Scientist: What surface of the target does the binder cover?

Colleague: A stretch of beta strands, with a loop and flanking helices, on a BrnT family toxin from Methanomicrobia. It mixes positively charged arginines with hydrophobic side chains. All structures and outcomes here are computational estimates, and none has been measured.

Scientist: The target, possibly one domain of the protein, is: MRIKRLNWDKRNVFHIARHRITVKDVEDACSDRHIARKVRDRYLIYAETKAGRHIFIVLEKTGDNFRPITARDVSESEKKIYKKKMK

The starting binder, a nanobody numbered sequentially along its chain, is: QVQLVESGGGLVQAGGSLRLSCAASRRLSSLDVVAWFRQAPGKEREFVAKIIIRSGRTTYGDSVKGRFTISRDNAEYLVYLQMDSLKPEDTAVYYCAAENDYLGFPEPELYQYWGQGTQVTVSS

The predicted pose of the binder on its target:
């Protein structure tokens, strides 16, 4: 899925920081190779950061752009499933 | 479509107890998760508790753990929130929420179905 622009605000920046995930982590992950799955009106993004960290990102569509709702580390069981799909 | 209706809110003294109910318009077995959220004036909606319908597994927010209990009824249309040892900080509108494609995230934005809310006021 091509993600051109992410909308950031105080709330979503603060929320992902609770998981020790930065705006840069999410921006880099979305601009690099990732798996996207649409669930209703949300997008679940699986990505690997440049440092090798596997994260999920949830986006909502806001007009022509996307707004990150949350991001977290991927569990070991989830990693097995989604890492295989990245190939 | 699932409709959720909360009831049981009201005014209670600190240290008291209150039981909230969430009535679903369909059997709970058609849902993956039911959760309670709350929102105090000027604050963001806060996760309180959830129950995974299939397993019965429960999870609680840190601020309510040990004081609140989420459960479901035998008729499988009602979810309860038992609130014990209430504090003035628990004053909020309490919302029932549900999801049938649960993504495993706590954020309120990811829940599909919402009730209208019930006011809980805890006096000091």

How does p.Glu99Gln/p.Glu107Tyr/p.Leu110Asp/p.Gln112Tyr fare in the binder's CDR3 loop?

Colleague: It ranks lower than the start. It trades away acids and a leucine while adding an aspartate and tyrosines, but neither design has a reliable pose, so contacts cannot explain the result.

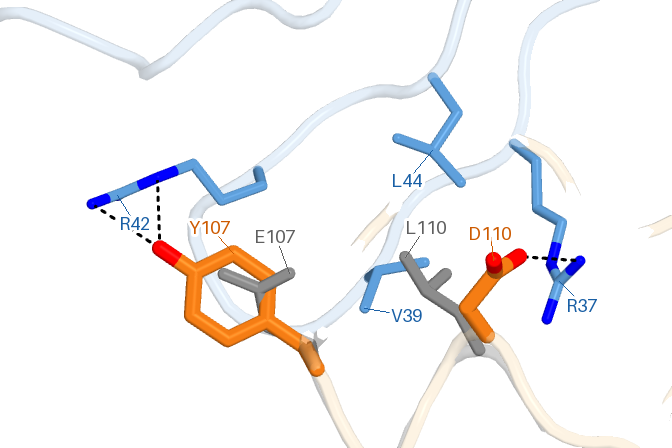
Binder mutations p.Glu107Tyr/p.Leu110Asp near target Arg37, Val39, Arg42 and Leu44, with old side chains gray, new ones orange and target residues blue. Each close-up shows one of several predicted models, with close polar atoms joined by dashes; the text counts only contacts that most of the models share.

Scientist: And p.Asp101Gly/p.Glu109Pro in the same loop?

Colleague: This mutant also ranks lower. Glycine loosens a backbone, proline constrains it, and both replace negative charges. The placement stays uncertain.

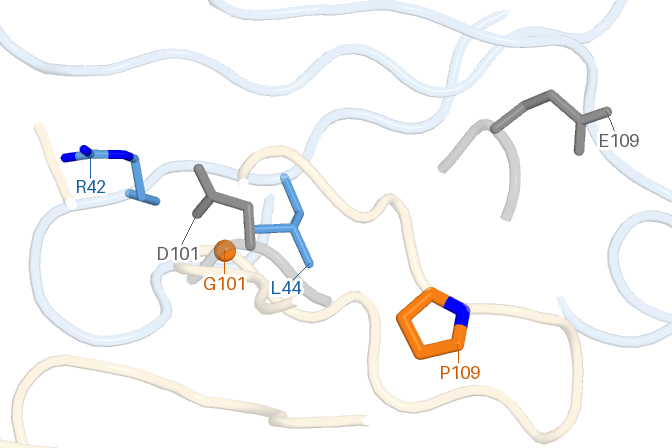
Binder mutations p.Asp101Gly/p.Glu109Pro with target Arg42 and Leu44.

Scientist: What about p.Glu107Ser/p.Gln112Glu?

Colleague: It ranks worse than the start. A negative charge effectively moves along CDR3, with no dependable pose to show its partners.

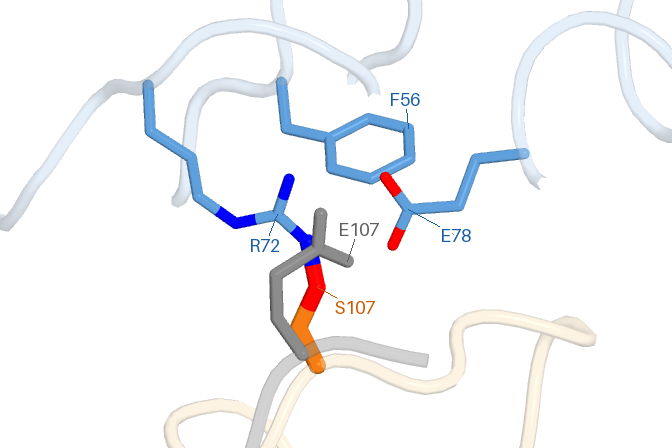
Binder mutation p.Glu107Ser with target Phe56, Arg72 and Glu78.

Scientist: How does p.Leu103Val/p.Glu109Gln compare?

Colleague: It is expected to reduce affinity. Shortening a hydrophobic side chain and neutralizing an acid leaves the interface unresolved.

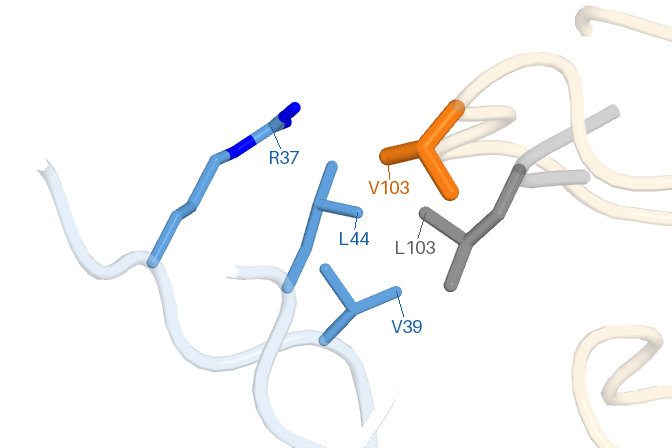
Binder mutation p.Leu103Val with target Arg37, Val39 and Leu44.

Scientist: What does p.Gly104Ala/p.Phe105Tyr do?

Colleague: The mutant ranks lower. It adds just a methyl and a hydroxyl to CDR3, and its position remains unclear.

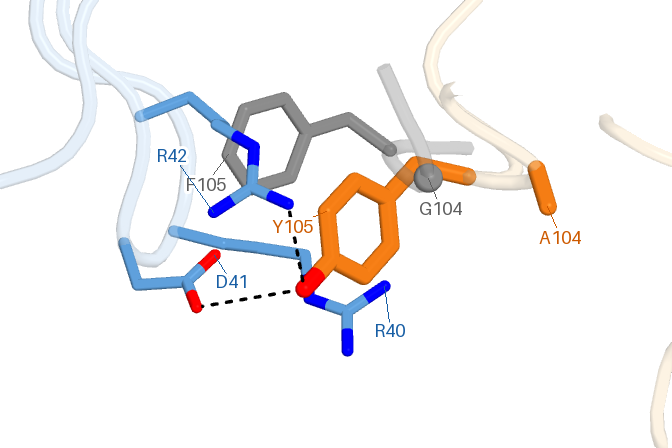
Binder mutations p.Gly104Ala/p.Phe105Tyr with target Arg40, Asp41 and Arg42.

Scientist: And that tyrosine in p.Phe105Tyr/p.Leu110Ala?

Colleague: That pair ranks worse too. Alanine offers less hydrophobic surface than leucine, though without a trustworthy pose I cannot identify any lost packing.

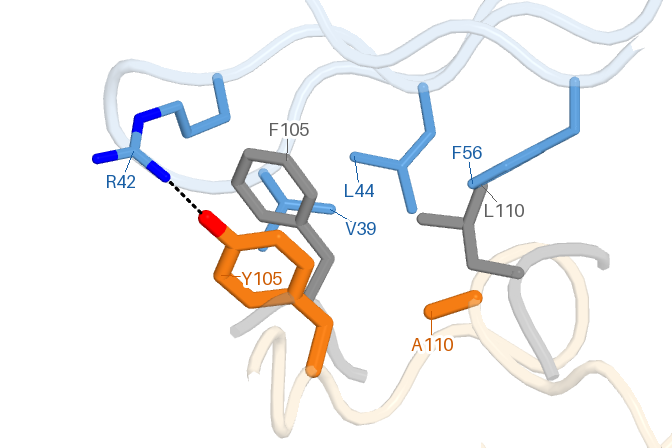
Binder mutations p.Phe105Tyr/p.Leu110Ala with target Val39, Arg42, Leu44 and Phe56.

Scientist: What happens with p.Leu103Phe/p.Phe105Leu/p.Glu107Thr/p.Gln112Glu?

Colleague: Affinity is expected to be reduced. The aromatic ring and an acid each change places within CDR3, and no clear binding mode emerges.

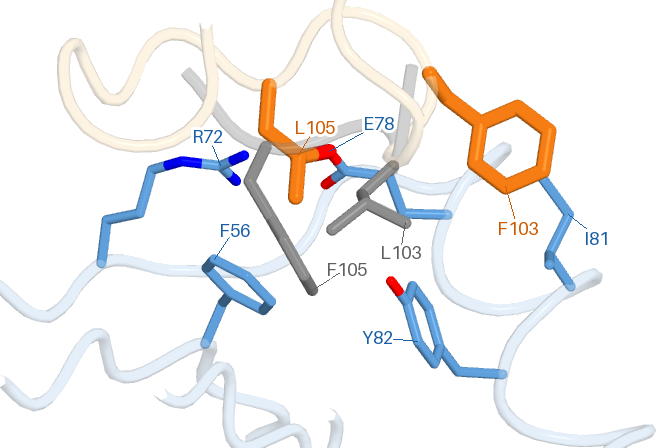
Binder mutations p.Leu103Phe/p.Phe105Leu with target Phe56, Arg72, Glu78 and Ile81.

Scientist: How about p.Phe105Tyr/p.Glu109Tyr?

Colleague: It ranks lower, again with an uncertain pose. Tyr105 has now appeared repeatedly in lower-ranking mutants, but always alongside another mutation, so its own effect is unknown.

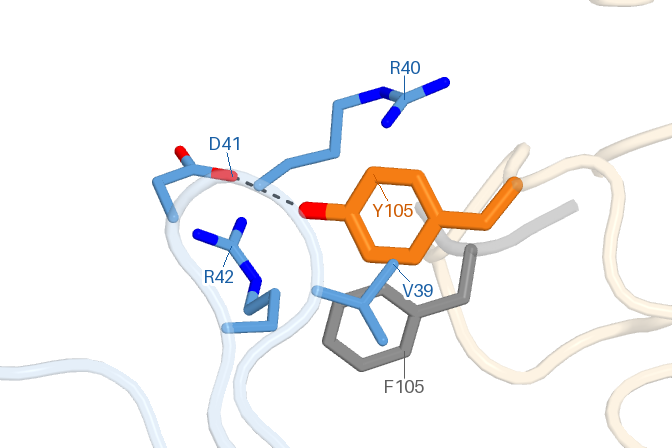
Binder mutation p.Phe105Tyr with target Val39, Arg40, Asp41 and Arg42.

Scientist: And p.Phe105Val/p.Glu107Asp/p.Glu109Phe/p.Leu110Arg?

Colleague: This ranks worse, so the start remains the working design. The loop becomes less negative, which might suit an arginine-rich surface poorly, but no reliable contacts support that inference.

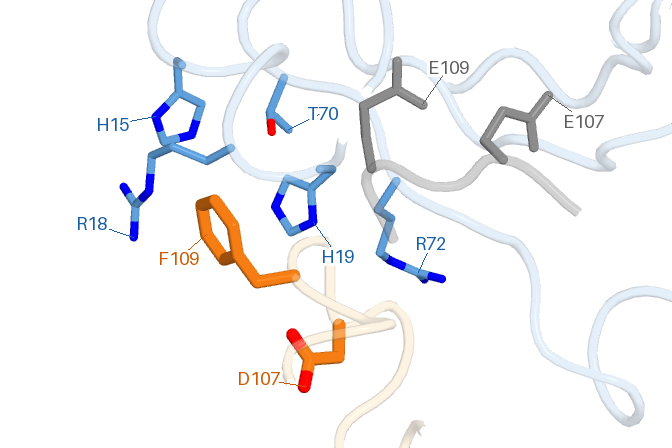
Binder mutations p.Glu107Asp/p.Glu109Phe with target His15, Arg18, Thr70 and Arg72.

Scientist: What about p.Ile52Arg in CDR2, combined with p.Leu103Gln/p.Pro106Ile/p.Glu107Asp?

Colleague: The mutant ranks higher and becomes the working design. A credible pose now appears. The binder's Gln103 hydrogen-bonds to target Arg37, which leucine's side chain could not do. Its Asp107 forms a salt bridge with target Arg72, which Ile106 grazes, while Arg52 makes no consistent contact. Polar partners for those strand arginines plausibly help, but no single mutation can take the credit.

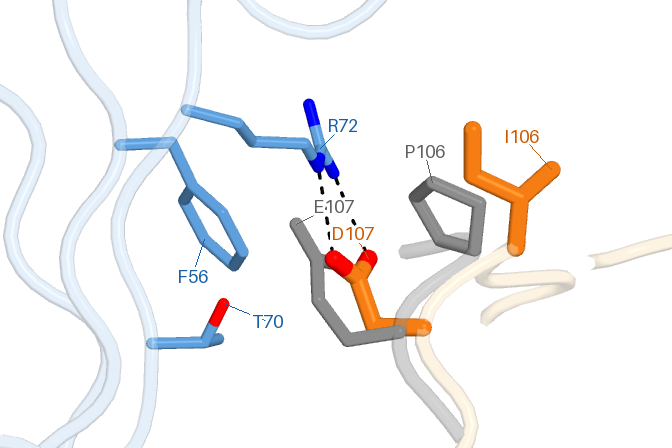
Binder mutations p.Pro106Ile/p.Glu107Asp with target Phe56, Thr70 and Arg72.

Scientist: From there, how does p.Glu109Val/p.Leu110Ile/p.Tyr111Glu do?

Colleague: It ranks far lower. In the working design, binder Glu109 hydrogen-bonds to target His15, makes a backbone hydrogen bond with Arg42, and rests against Ile69 and Thr70. Binder Leu110 nestles among target Arg42, Leu44, Phe56 and Val58, with a backbone hydrogen bond to Arg40, which binder Tyr111 only brushes. The mutant has no reliable pose. Valine lacks glutamate's polar tip, and isoleucine branches closer to the backbone than leucine, so either might spoil the fit.

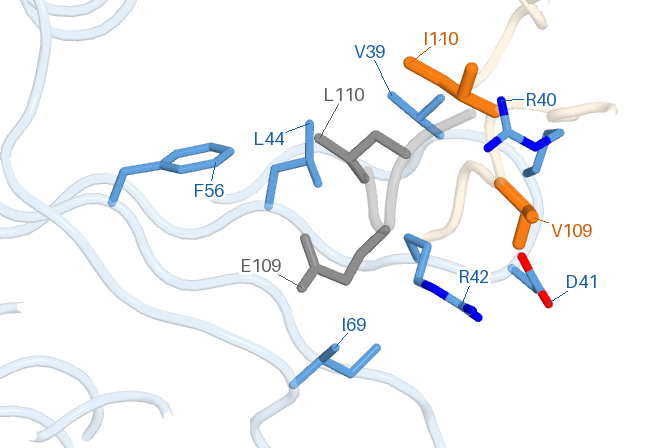
Binder mutations p.Glu109Val/p.Leu110Ile with target Arg42, Leu44, Phe56 and Ile69.

Scientist: And p.Val34Met/p.Asp101Pro, in CDR1 and CDR3?

Colleague: This is expected to enhance affinity, and both mutations are kept. Position 34 has no steady contact before or after. Pro101 keeps the aspartate's packing against target Val39 and Arg40 but gives up its salt bridge with Arg40. The binder shifts, so its Tyr102 hydrogen-bonds to the backbone of target Val39 and lies against Val39 and Arg42. That may offset losing the Gln103 bond to Arg37, the Asp107 bridge to Arg72, and framework Glu44's packing against target Arg18.

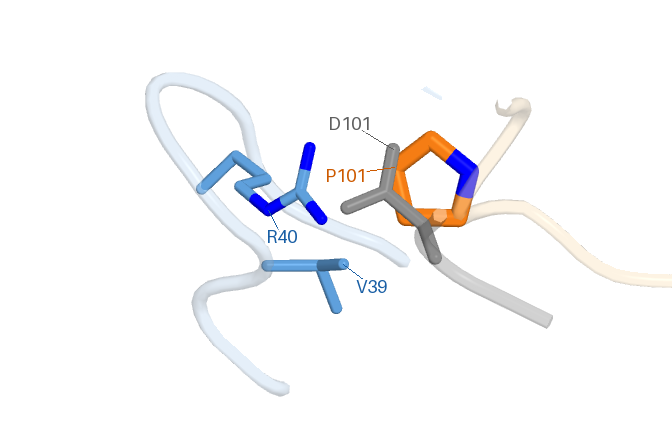
Binder mutation p.Asp101Pro with target Val39 and Arg40.

Scientist: What does p.Pro101Asp/p.Tyr102Lys do?

Colleague: It ranks better and becomes the working design. The pose shifts again, and the restored Asp101 pairs with target Arg37 instead of packing against Val39 and Arg40. Lys102 has no stable contact, giving up the tyrosine's hydrogen bond and packing. Binder Gln103 now hydrogen-bonds to target Arg37 and Glu78, and Ile106 leans on Arg72. Meanwhile, binder Gln103 and Gly104 lose backbone bonds to Arg72, and Phe105 leaves target Phe56. Since mutants both removing and restoring Asp101 rank higher, its value probably depends on its neighbors and the pose.

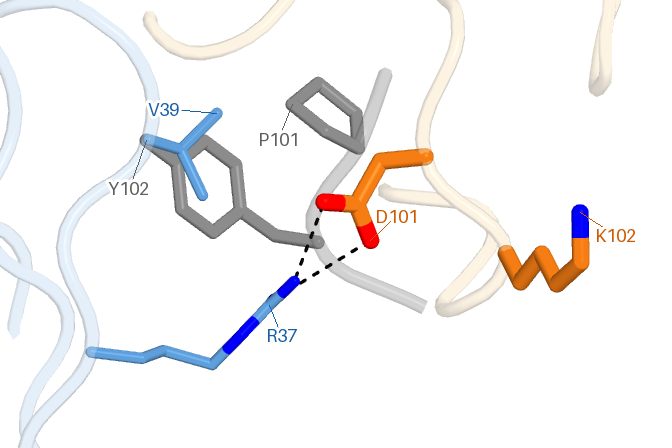
Binder mutations p.Pro101Asp/p.Tyr102Lys with target Arg37 and Val39.

Scientist: How about p.Glu99Asn/p.Gln103Glu/p.Asp107Leu/p.Glu109Asp?

Colleague: That mutant ranks far worse, and its pose becomes uncertain. In the working design, binder Glu99 and Asp107 form salt bridges with target Arg40 and Arg72, which asparagine and leucine cannot. Gln103's amide can bond to both Arg37 and Glu78, whereas glutamate would probably repel Glu78. Asp109 may also be too short to keep glutamate's packing on Ile69 and Thr70. These possible causes cannot be separated.

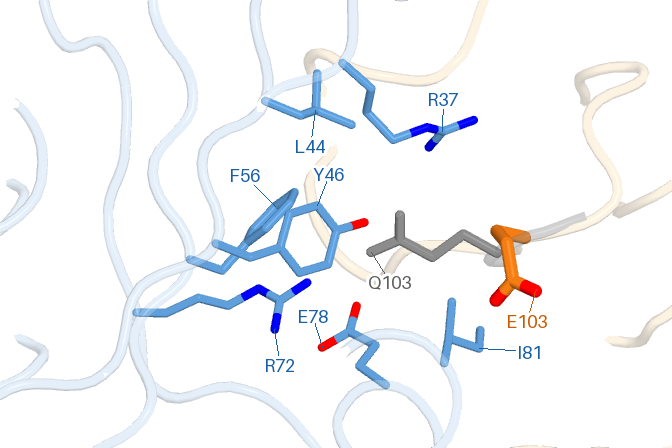
Binder mutation p.Gln103Glu with target Arg37, Tyr46, Phe56 and Glu78.

Scientist: And p.Val33Thr/p.Glu99Asp/p.Gln112Glu?

Colleague: It ranks higher, and these mutations carry forward. Position 33, in CDR1, has no steady contact either way. The shorter Asp99 preserves the salt bridge with target Arg40, while Glu112 keeps glutamine's packing on that arginine and adds a salt bridge. Binder Asp107 stops packing on Arg72 but stays paired with its charge. The added bridge is a plausible reason, although Glu112 also appeared in lower-ranking mutants of the start, so context probably matters.

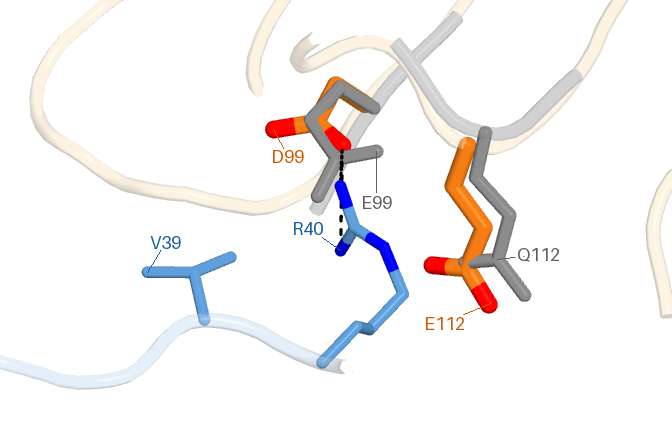
Binder mutations p.Glu99Asp/p.Gln112Glu with target Val39 and Arg40.

Scientist: What about p.Phe105Trp/p.Asp107Ser/p.Glu109Ile?

Colleague: It is expected to reduce affinity greatly, and no dependable pose remains. Binder Phe105 had rested on target Leu44, and Glu109 on Ile69. Bulkier tryptophan or branched isoleucine may fit badly there, and serine cannot keep Asp107's salt bridge with Arg72.

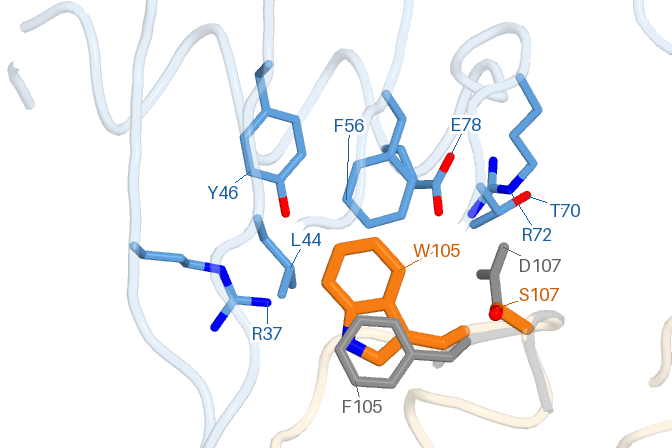
Binder mutations p.Phe105Trp/p.Asp107Ser with target Leu44, Phe56 and Arg72.

Scientist: Which design comes out best overall?

Colleague: The working design that gained p.Val33Thr/p.Glu99Asp/p.Gln112Glu. It ranks far higher than the start, with moderate confidence in its predicted interface: QVQLVESGGGLVQAGGSLRLSCAASRRLSSLDTMAWFRQAPGKEREFVAKIRIRSGRTTYGDSVKGRFTISRDNAEYLVYLQMDSLKPEDTAVYYCAADNDKQGFIDPELYEYWGQGTQVTVSS

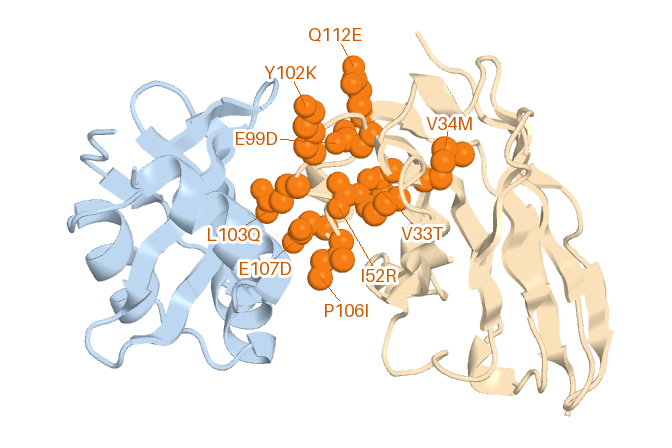
The whole final complex, with the target pale blue, the binder pale orange and side chains that differ from the start as orange spheres.

Scientist: So what does this target want from a binder?

Colleague: The predictions favor acids facing its arginines, mostly from CDR3: Asp99 and Glu112 at Arg40, Asp101 at Arg37, and Asp107 at Arg72. Framework Glu44 adds a bridge to target Arg18 and a hydrogen bond to His15. At binder position 103, they favor a neutral amide bonding to target Arg37, Tyr46 and Glu78. Packing comes from binder Leu110 against target Arg42, Leu44, Phe56 and Val58, with Phe105 on Leu44, Ile106 on Arg72 and Glu109 on Ile69.

They argue against uncharged residues at binder positions 99 and 107, an acid facing target Glu78, and replacing Phe105, Glu109 or Leu110, though each warning rests on mutations made in combination.